Student: The target is a DUF4352 domain-containing protein from Mycobacterium sp. Its site mixes greasy side chains with amides and charges of both signs. How can a 67-residue minibinder cover the greasy parts while satisfying the polar ones?

The target sequence is MPIAIRDRFQTESMRGRHGYWICRQPTRHHADRLRHSSHQSSSALGAPASQPPLAGLNQEVRDGRFAFVVTSVDTAKTAHDPSNPSIQQTAQGTYVNVHLTVKKIGNRPQTSFADNKRLWVGDRYFIPDRMAAVWAGASNVRINPGSSITAVVSFDVPDGATGADTVELYDSALSSGVKVIARP

The starting binder is EEILSFKFGGFSLEVDEDTDFTKDEIIQYMRQVEFLKDYFKKNGLDPKQYKILKKIYKILKKLLKKQ

The two are predicted to dock like this:
């Protein structure tokens, strides 16, 4: 039995629509983590908001040994290999493309996986399109300490529901994750 | 000490029985390789690459047991 069943990746296979899927209901581990993350607020005295502000675009956030910056979010019907545009993936709906940098902190290399990202649009979450990640070179990138890379992670979202709300970024499958407001 | 190498699009993985991956990295690569195995089989892609993916999966399983 794969270990992924014991965490947020409860579904063993991606049978069904490959380029467009919504994970089956978030796993208990994933739902618990999301609930804790979205409900973890600190009171801010003297401000109308009682919780700390979430980070937004172009702000550095950290989870575990990775530092992330989401630089932009755009949409497109296709995703492609930037070095070979004729190799491309077409969304079932529309791709929401999340552009980010990933920096490795500490003294050892670590692999960044596209699969360790989530996109929230309303009350639904999406996992990355794996073939789009393969073509974009974002599926797995080993990053040396102190180095950073630029990546694009694409989410196949139904037409008319492309208003991205938050992006969740994870150091690893079992890490706590960090939320970033995806709206400009 | 045989290094297995696989490349497809922007996905690239080299591994042998001595590769120093963390437990999380091994699990994540097993998921990616399993996905690519299914993708190659369903789309009738190169059977030589499919065989390499199967060998890589076996190496990753060995690495996981060493954790």
């Amino acid at each position: 039995m794969p270990i992924a069943i014991r965490d947020r990746f409860q579904t063993e296979s991606m049978r069904g629509r490959h380029g467009y899927w919504i994970c089956r209901q978030p796993t208990r581990h994933h739902a618990d983590r999301l609930r804790h993350s979205s409900h973890q607020s600190s009171s801010a005295l003297g401000a109308p908001a009682s919780q700390p502000p979430l980070a937004g675009l172009n702000q550095e956030v950290r989870d575990g040994r990775f530092a992330f910056v989401v630089t932009s979010v755009d949409t497109a019907k296709t995703a492609h290999d930037p070095s070979n545009p004729s190799i491309q993936q077409t969304a079932q709906g529309t791709y929401v493309n999340v552009h980010l940098t990933v920096k490795k902190i500490g003294n050892r290399p670590q692999t960044s996986f596209a699969d360790n990202k989530r996109l929230w649009v309303g009350d639904r979450y999406f996992i990355p399109d794996r073939m789009a990640a393969v073509w974009a070179g974002a599926s797995n990138v080993r990053i040396n300490p102190g180095s950073s890379i630029t990546a694009v992670v694409s989410f196949d979202v139904p037409d008319g529901a492309t208003g991205a709300d938050t992006v969740e970024l994870y150091d690893s499958a079992l890490s706590s994750g960090v939320k970033v407001i995806a709206r400009p | 000490e045989e290094i297995l190498s696989f490349k497809f699009g922007g996905f690239s993985l080299e591994v042998d029985e001595d590769t120093d991956f963390t437990k999380d990295e091994i699990i994540q690569y097993m998921r990616q390789v399993e996905f690519l195995k299914d993708y190659f089989k369903k789309n009738g892609l190169d059977p030589k690459q499919y065989k390499i993916l199967k060998k890589i999966y076996k190496i990753l399983k060995k690495l996981l047991k060493k954790q």

Tutor: We can compare each variant with the reference, the best design so far. All structures and binding effects here are computed predictions, not measurements.

Student: If we introduce S12T in the binder's second strand, should we expect improvement?

Tutor: No, expect no meaningful change. Serine and threonine both hydrogen-bond to target N140 through their backbone, so the extra methyl probably matters little.

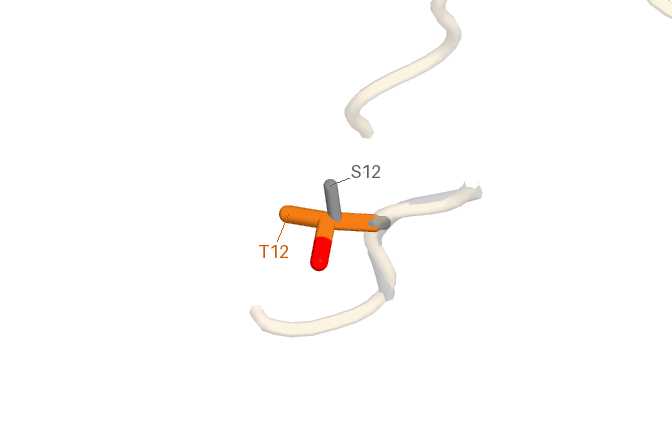
S12T, with no target residue near enough to draw; close-ups show old side chains in gray, new ones in orange and target residues in blue. Here and below, any dashes link polar atoms that lie close in one sampled model; the text counts only contacts that most of the models share.

Student: Should Q28E, in the first helix, be avoided?

Tutor: Not necessarily; it is predicted to be neutral. Glutamate still rests against target F113, but loses glutamine's hydrogen bond to target N116 and brings a like charge near target D115. Keeping the same reach may be what makes that tolerable.

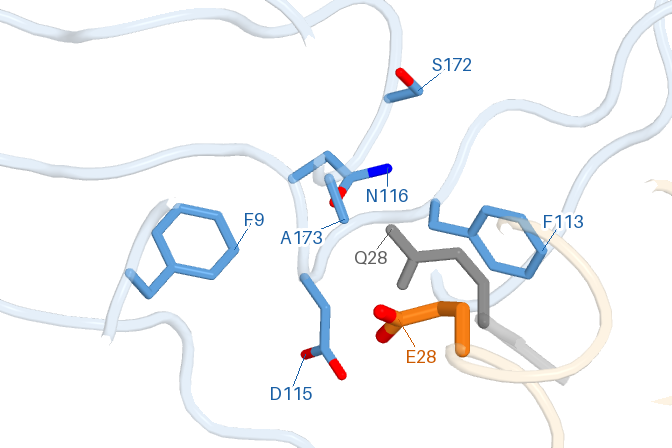
Q28E with target F113, D115, N116, S172 and A173.

Student: What is the expected affinity change for G9P, in the loop between the strands?

Tutor: A decrease. Glycine only grazes target V134 and W135. Proline meets target I87, but the binder shifts and its G10 loses a backbone hydrogen bond to target V134. Proline's rigid ring may distort the turn.

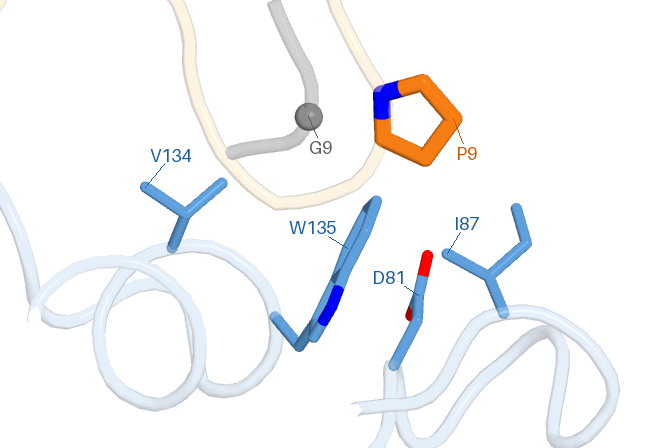
G9P with target D81, I87, V134 and W135.

Student: What is the net effect of E25R, in the first helix?

Tutor: A predicted loss in binding. Glutamate forms a salt bridge with target R142, hydrogen-bonds to target T111 and lies against target T111 and F113. Arginine gives all that up and sets a positive charge beside target R142, which likely repels it.

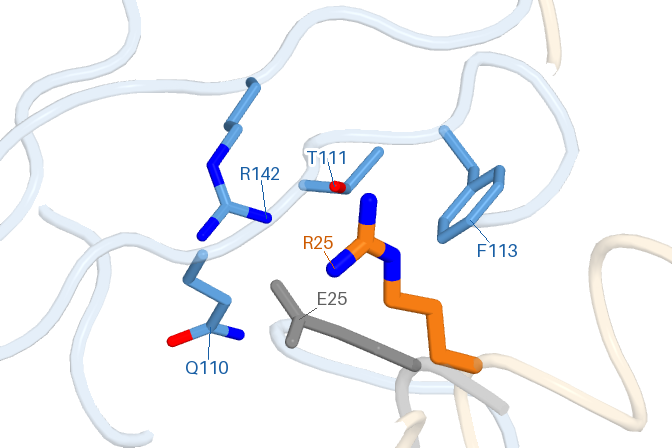
E25R with target Q110, T111, F113 and R142.

Student: Does Y29R, one helical turn along, improve or worsen binding?

Tutor: It worsens it in the model. Tyrosine sits against target F113 and N140 and hydrogen-bonds to the latter. Arginine keeps target F113 and bonds to target T111, but lets go of target N140 as the binder moves. A flexible, charged chain seems a poor substitute for the flat ring.

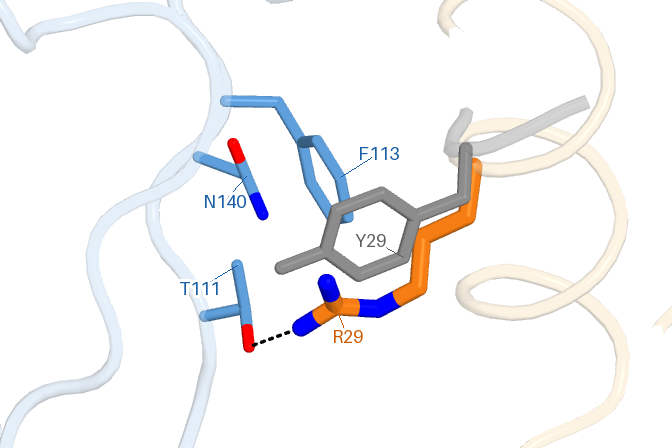
Y29R with target T111, F113 and N140.

Student: Does F8Y, in the first strand, make the binder less effective?

Tutor: No, it is predicted to be about equally effective. Either ring leans on target W135. A salt bridge appears between binder D20 and target R108, without evident benefit. The starting design remains the reference.

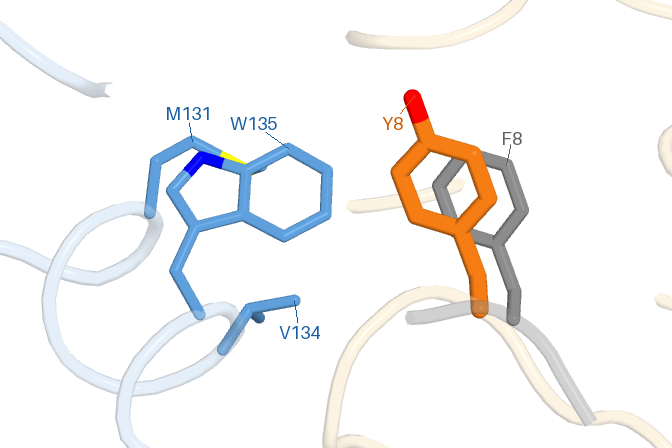
F8Y with target M131, V134 and W135.

Student: If we introduce F11W in the second strand, should the binder improve?

Tutor: Yes, improvement is expected. Phenylalanine touches target V134 and N140, while tryptophan keeps only target V134 in a shifted pose. The larger ring may seat the strand better, but the contacts don't explain the gain. This variant becomes the reference.

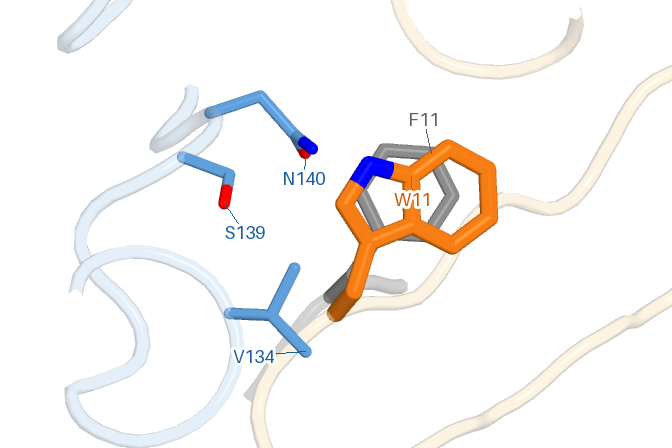
F11W with target V134, S139 and N140.

Student: Should L64G, in the second helix, be avoided?

Tutor: Yes, predicted binding drops. Neither residue has a lasting contact with the target, yet the binder repositions. Glycine is a poor helix former, so the cost may come through the binder's own fold.

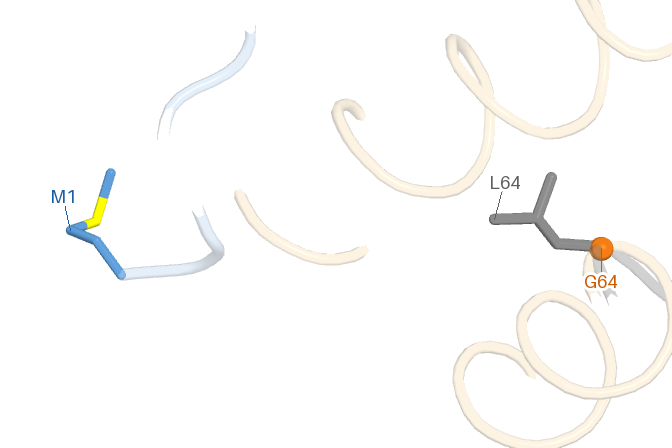
L64G with target M1.

Student: What affinity change is expected for F35L, in the first helix?

Tutor: None to speak of. Leucine covers target R130 and M131 as phenylalanine does, and binder L36 settles onto target V134 as the pose adjusts. A sizeable hydrophobic group seems sufficient, aromatic or not.

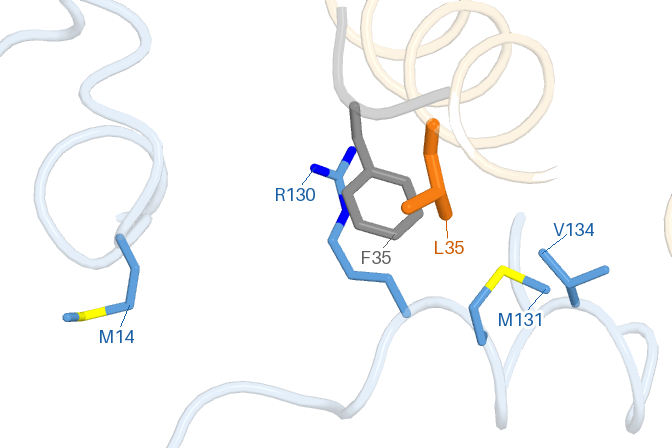
F35L with target M14, R130, M131 and V134.

Student: And what is the net effect of L36A, next door?

Tutor: No net effect is predicted. Leucine only brushes target V134, and alanine makes no consistent contact, so there is probably little to lose. The binder shifts, with its F8 leaving target V134 and its Q32 gaining contacts with target S139 and N140.

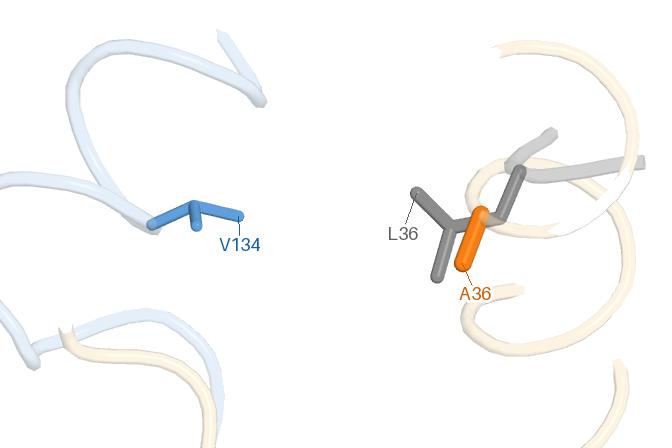
L36A with target V134.

Student: Can you tell me whether Q32N, in the same helix, improves or worsens binding?

Tutor: It improves predicted binding. Glutamine lies against target F113 and S139, hydrogen-bonding to target N140 and the backbone of target S139. Asparagine gives up the packing, keeps those bonds and adds one to target R130. As the pose shifts, binder G10 gains a backbone bond to target W135 and binder F35 reaches target V134, though binder D24 leaves target S172 and A173. The shorter amide apparently fits this polar spot better. The reference now carries F11W and Q32N.

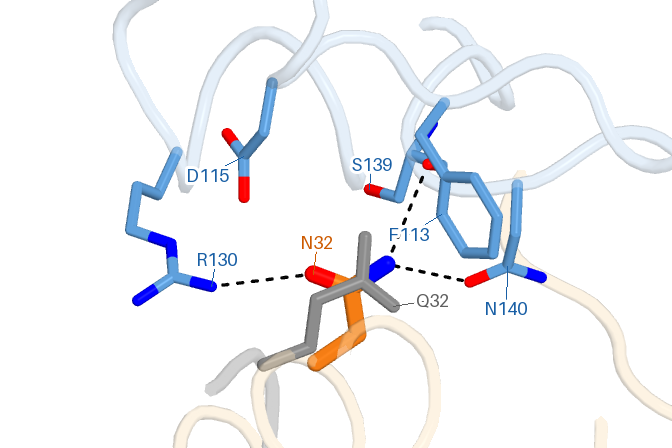
Q32N with target F113, D115, R130, S139 and N140.

Student: Does D20E, in the loop before that helix, render the binder less effective?

Tutor: No, it looks equally effective in the model. The pose moves, but both residues hydrogen-bond to target R142 through their backbone, which presumably makes side-chain length unimportant.

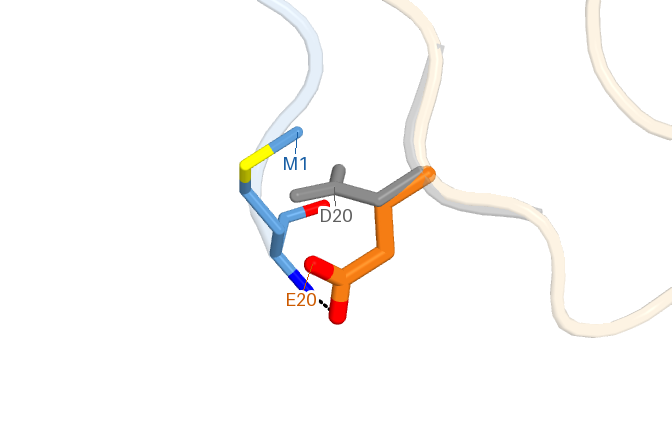
D20E with target M1, the old binder laid onto the new pose.

Student: If we introduce N32A, should we expect improvement?

Tutor: No, expect a decline. Alanine cannot make asparagine's hydrogen bonds to target R130, S139 and N140, and binder F35 slips off target V134. This suggests that the amide's bonds matter, beyond its small size.

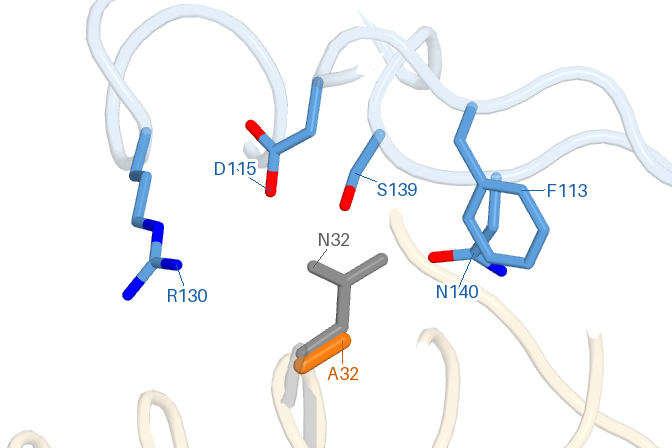
N32A with target F113, D115, R130, S139 and N140.

Student: Should N32E be avoided?

Tutor: Yes, modelled binding falls. Glutamate packs against target F113 and S139 and still bonds to target N140, but loses the bonds to target R130 and S139 and sits near negative target D115. The binder shifts, its G10 losing the bond to target W135 and its W11 leaving target N140. Taken with glutamine and alanine, this points to a short, neutral, polar side chain.

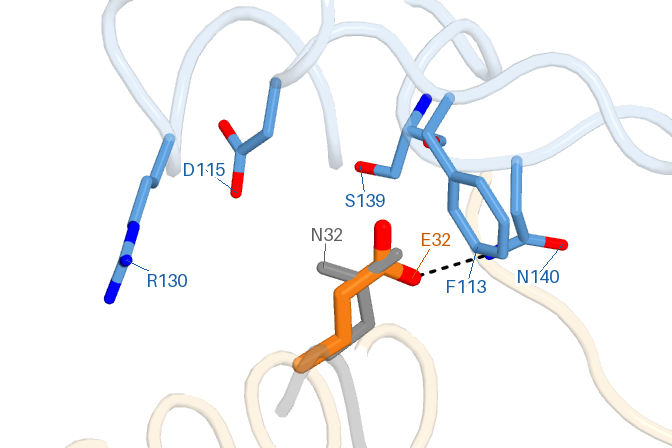
N32E with target F113, D115, R130, S139 and N140.

Student: What is the expected affinity change for Q28N?

Tutor: A large decrease. Asparagine still touches target F113 but loses the bond to target N116. The binder moves, and its G10, W11 and D20 lose backbone bonds to target W135, V134 and R142, respectively. Glutamate also lacks the bond to target N116 and is tolerated, albeit in the earlier reference, so shortening is the likelier cause.

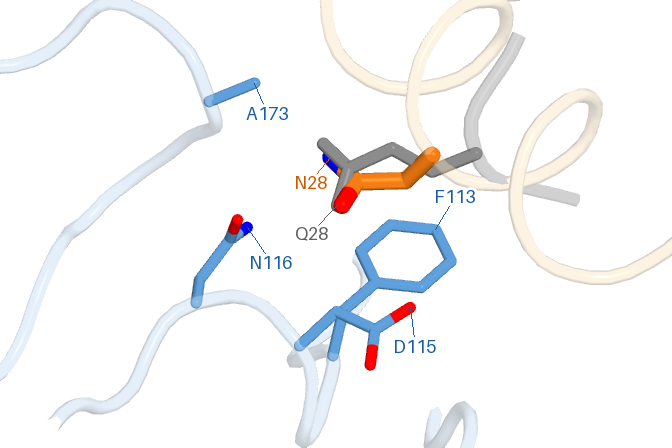
Q28N with target F113, D115, N116 and A173.

Student: What is the net effect of F8Y on the current reference?

Tutor: Again, no net effect is predicted. Phenylalanine now lies against target V134 and W135, whereas tyrosine only skims them and target M131. Close packing here doesn't seem essential if a ring remains.

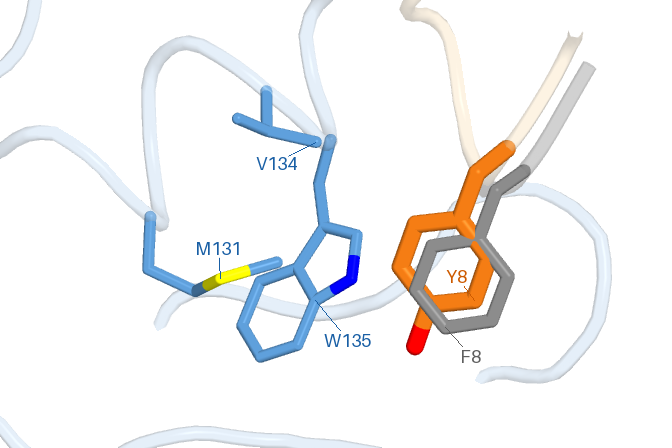
F8Y with target M131, V134 and W135.

Student: Does F8E improve or worsen binding?

Tutor: It is predicted to worsen it. Glutamate leaves target V134 and hardly reaches target W135. The pose shifts, and binder G10 and F35 lose their hold on target V134, though binder Y39 meets target W135. Since tyrosine's light contact is tolerated, the trouble is probably a charge replacing a ring beside a greasy patch.

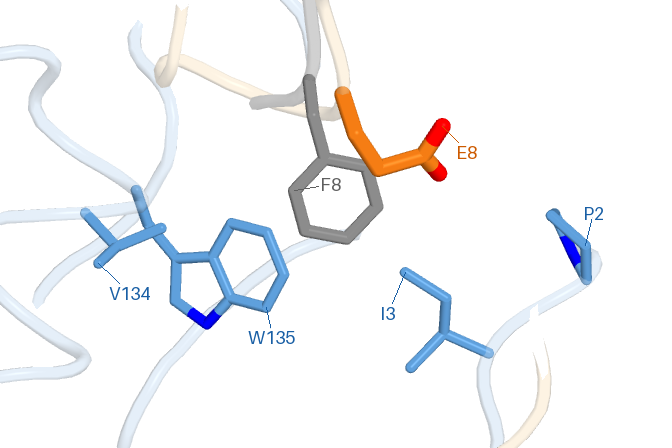
F8E with target P2, I3, V134 and W135.

Student: Which design comes out best overall?

Tutor: The one carrying F11W and Q32N. It is predicted to bind better than the start, and its interface is modelled with confidence.

Its sequence is EEILSFKFGGWSLEVDEDTDFTKDEIIQYMRNVEFLKDYFKKNGLDPKQYKILKKIYKILKKLLKKQ

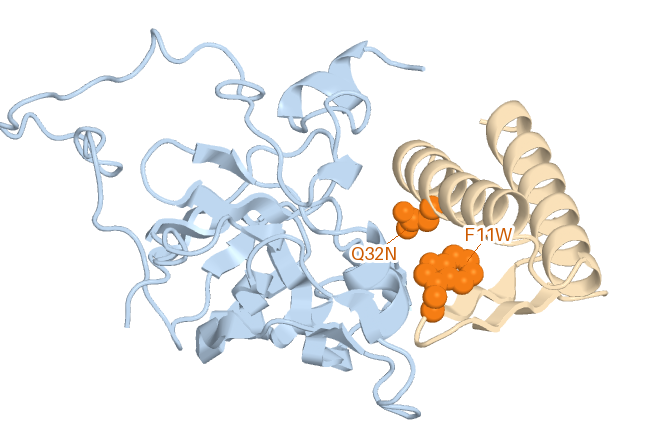
The final complex, with the target pale blue, the binder pale orange and the side chains that differ from the start as orange spheres.

Student: So what does this target want from a binder?

Tutor: Around target M131, V134 and W135, the predictions favor hydrophobic cover: an aromatic ring at binder position 8, tryptophan at 11, and phenylalanine or leucine at 35. They also favor keeping the backbone hydrogen bonds from binder G10 and W11 to that patch.

Along the binder's first helix, they favor glutamate at 25 facing target R142, the reach of glutamine or glutamate at 28 and tyrosine at 29 against target F113, and asparagine at 32 linking target R130, S139 and N140. Binder positions 12, 20 and 36 tolerate the modest changes tried.

They disfavor glutamate at binder position 8 or 32, alanine at 32, arginine at 25 or 29, proline at 9, glycine at 64 and, most strongly, shortening 28 to asparagine.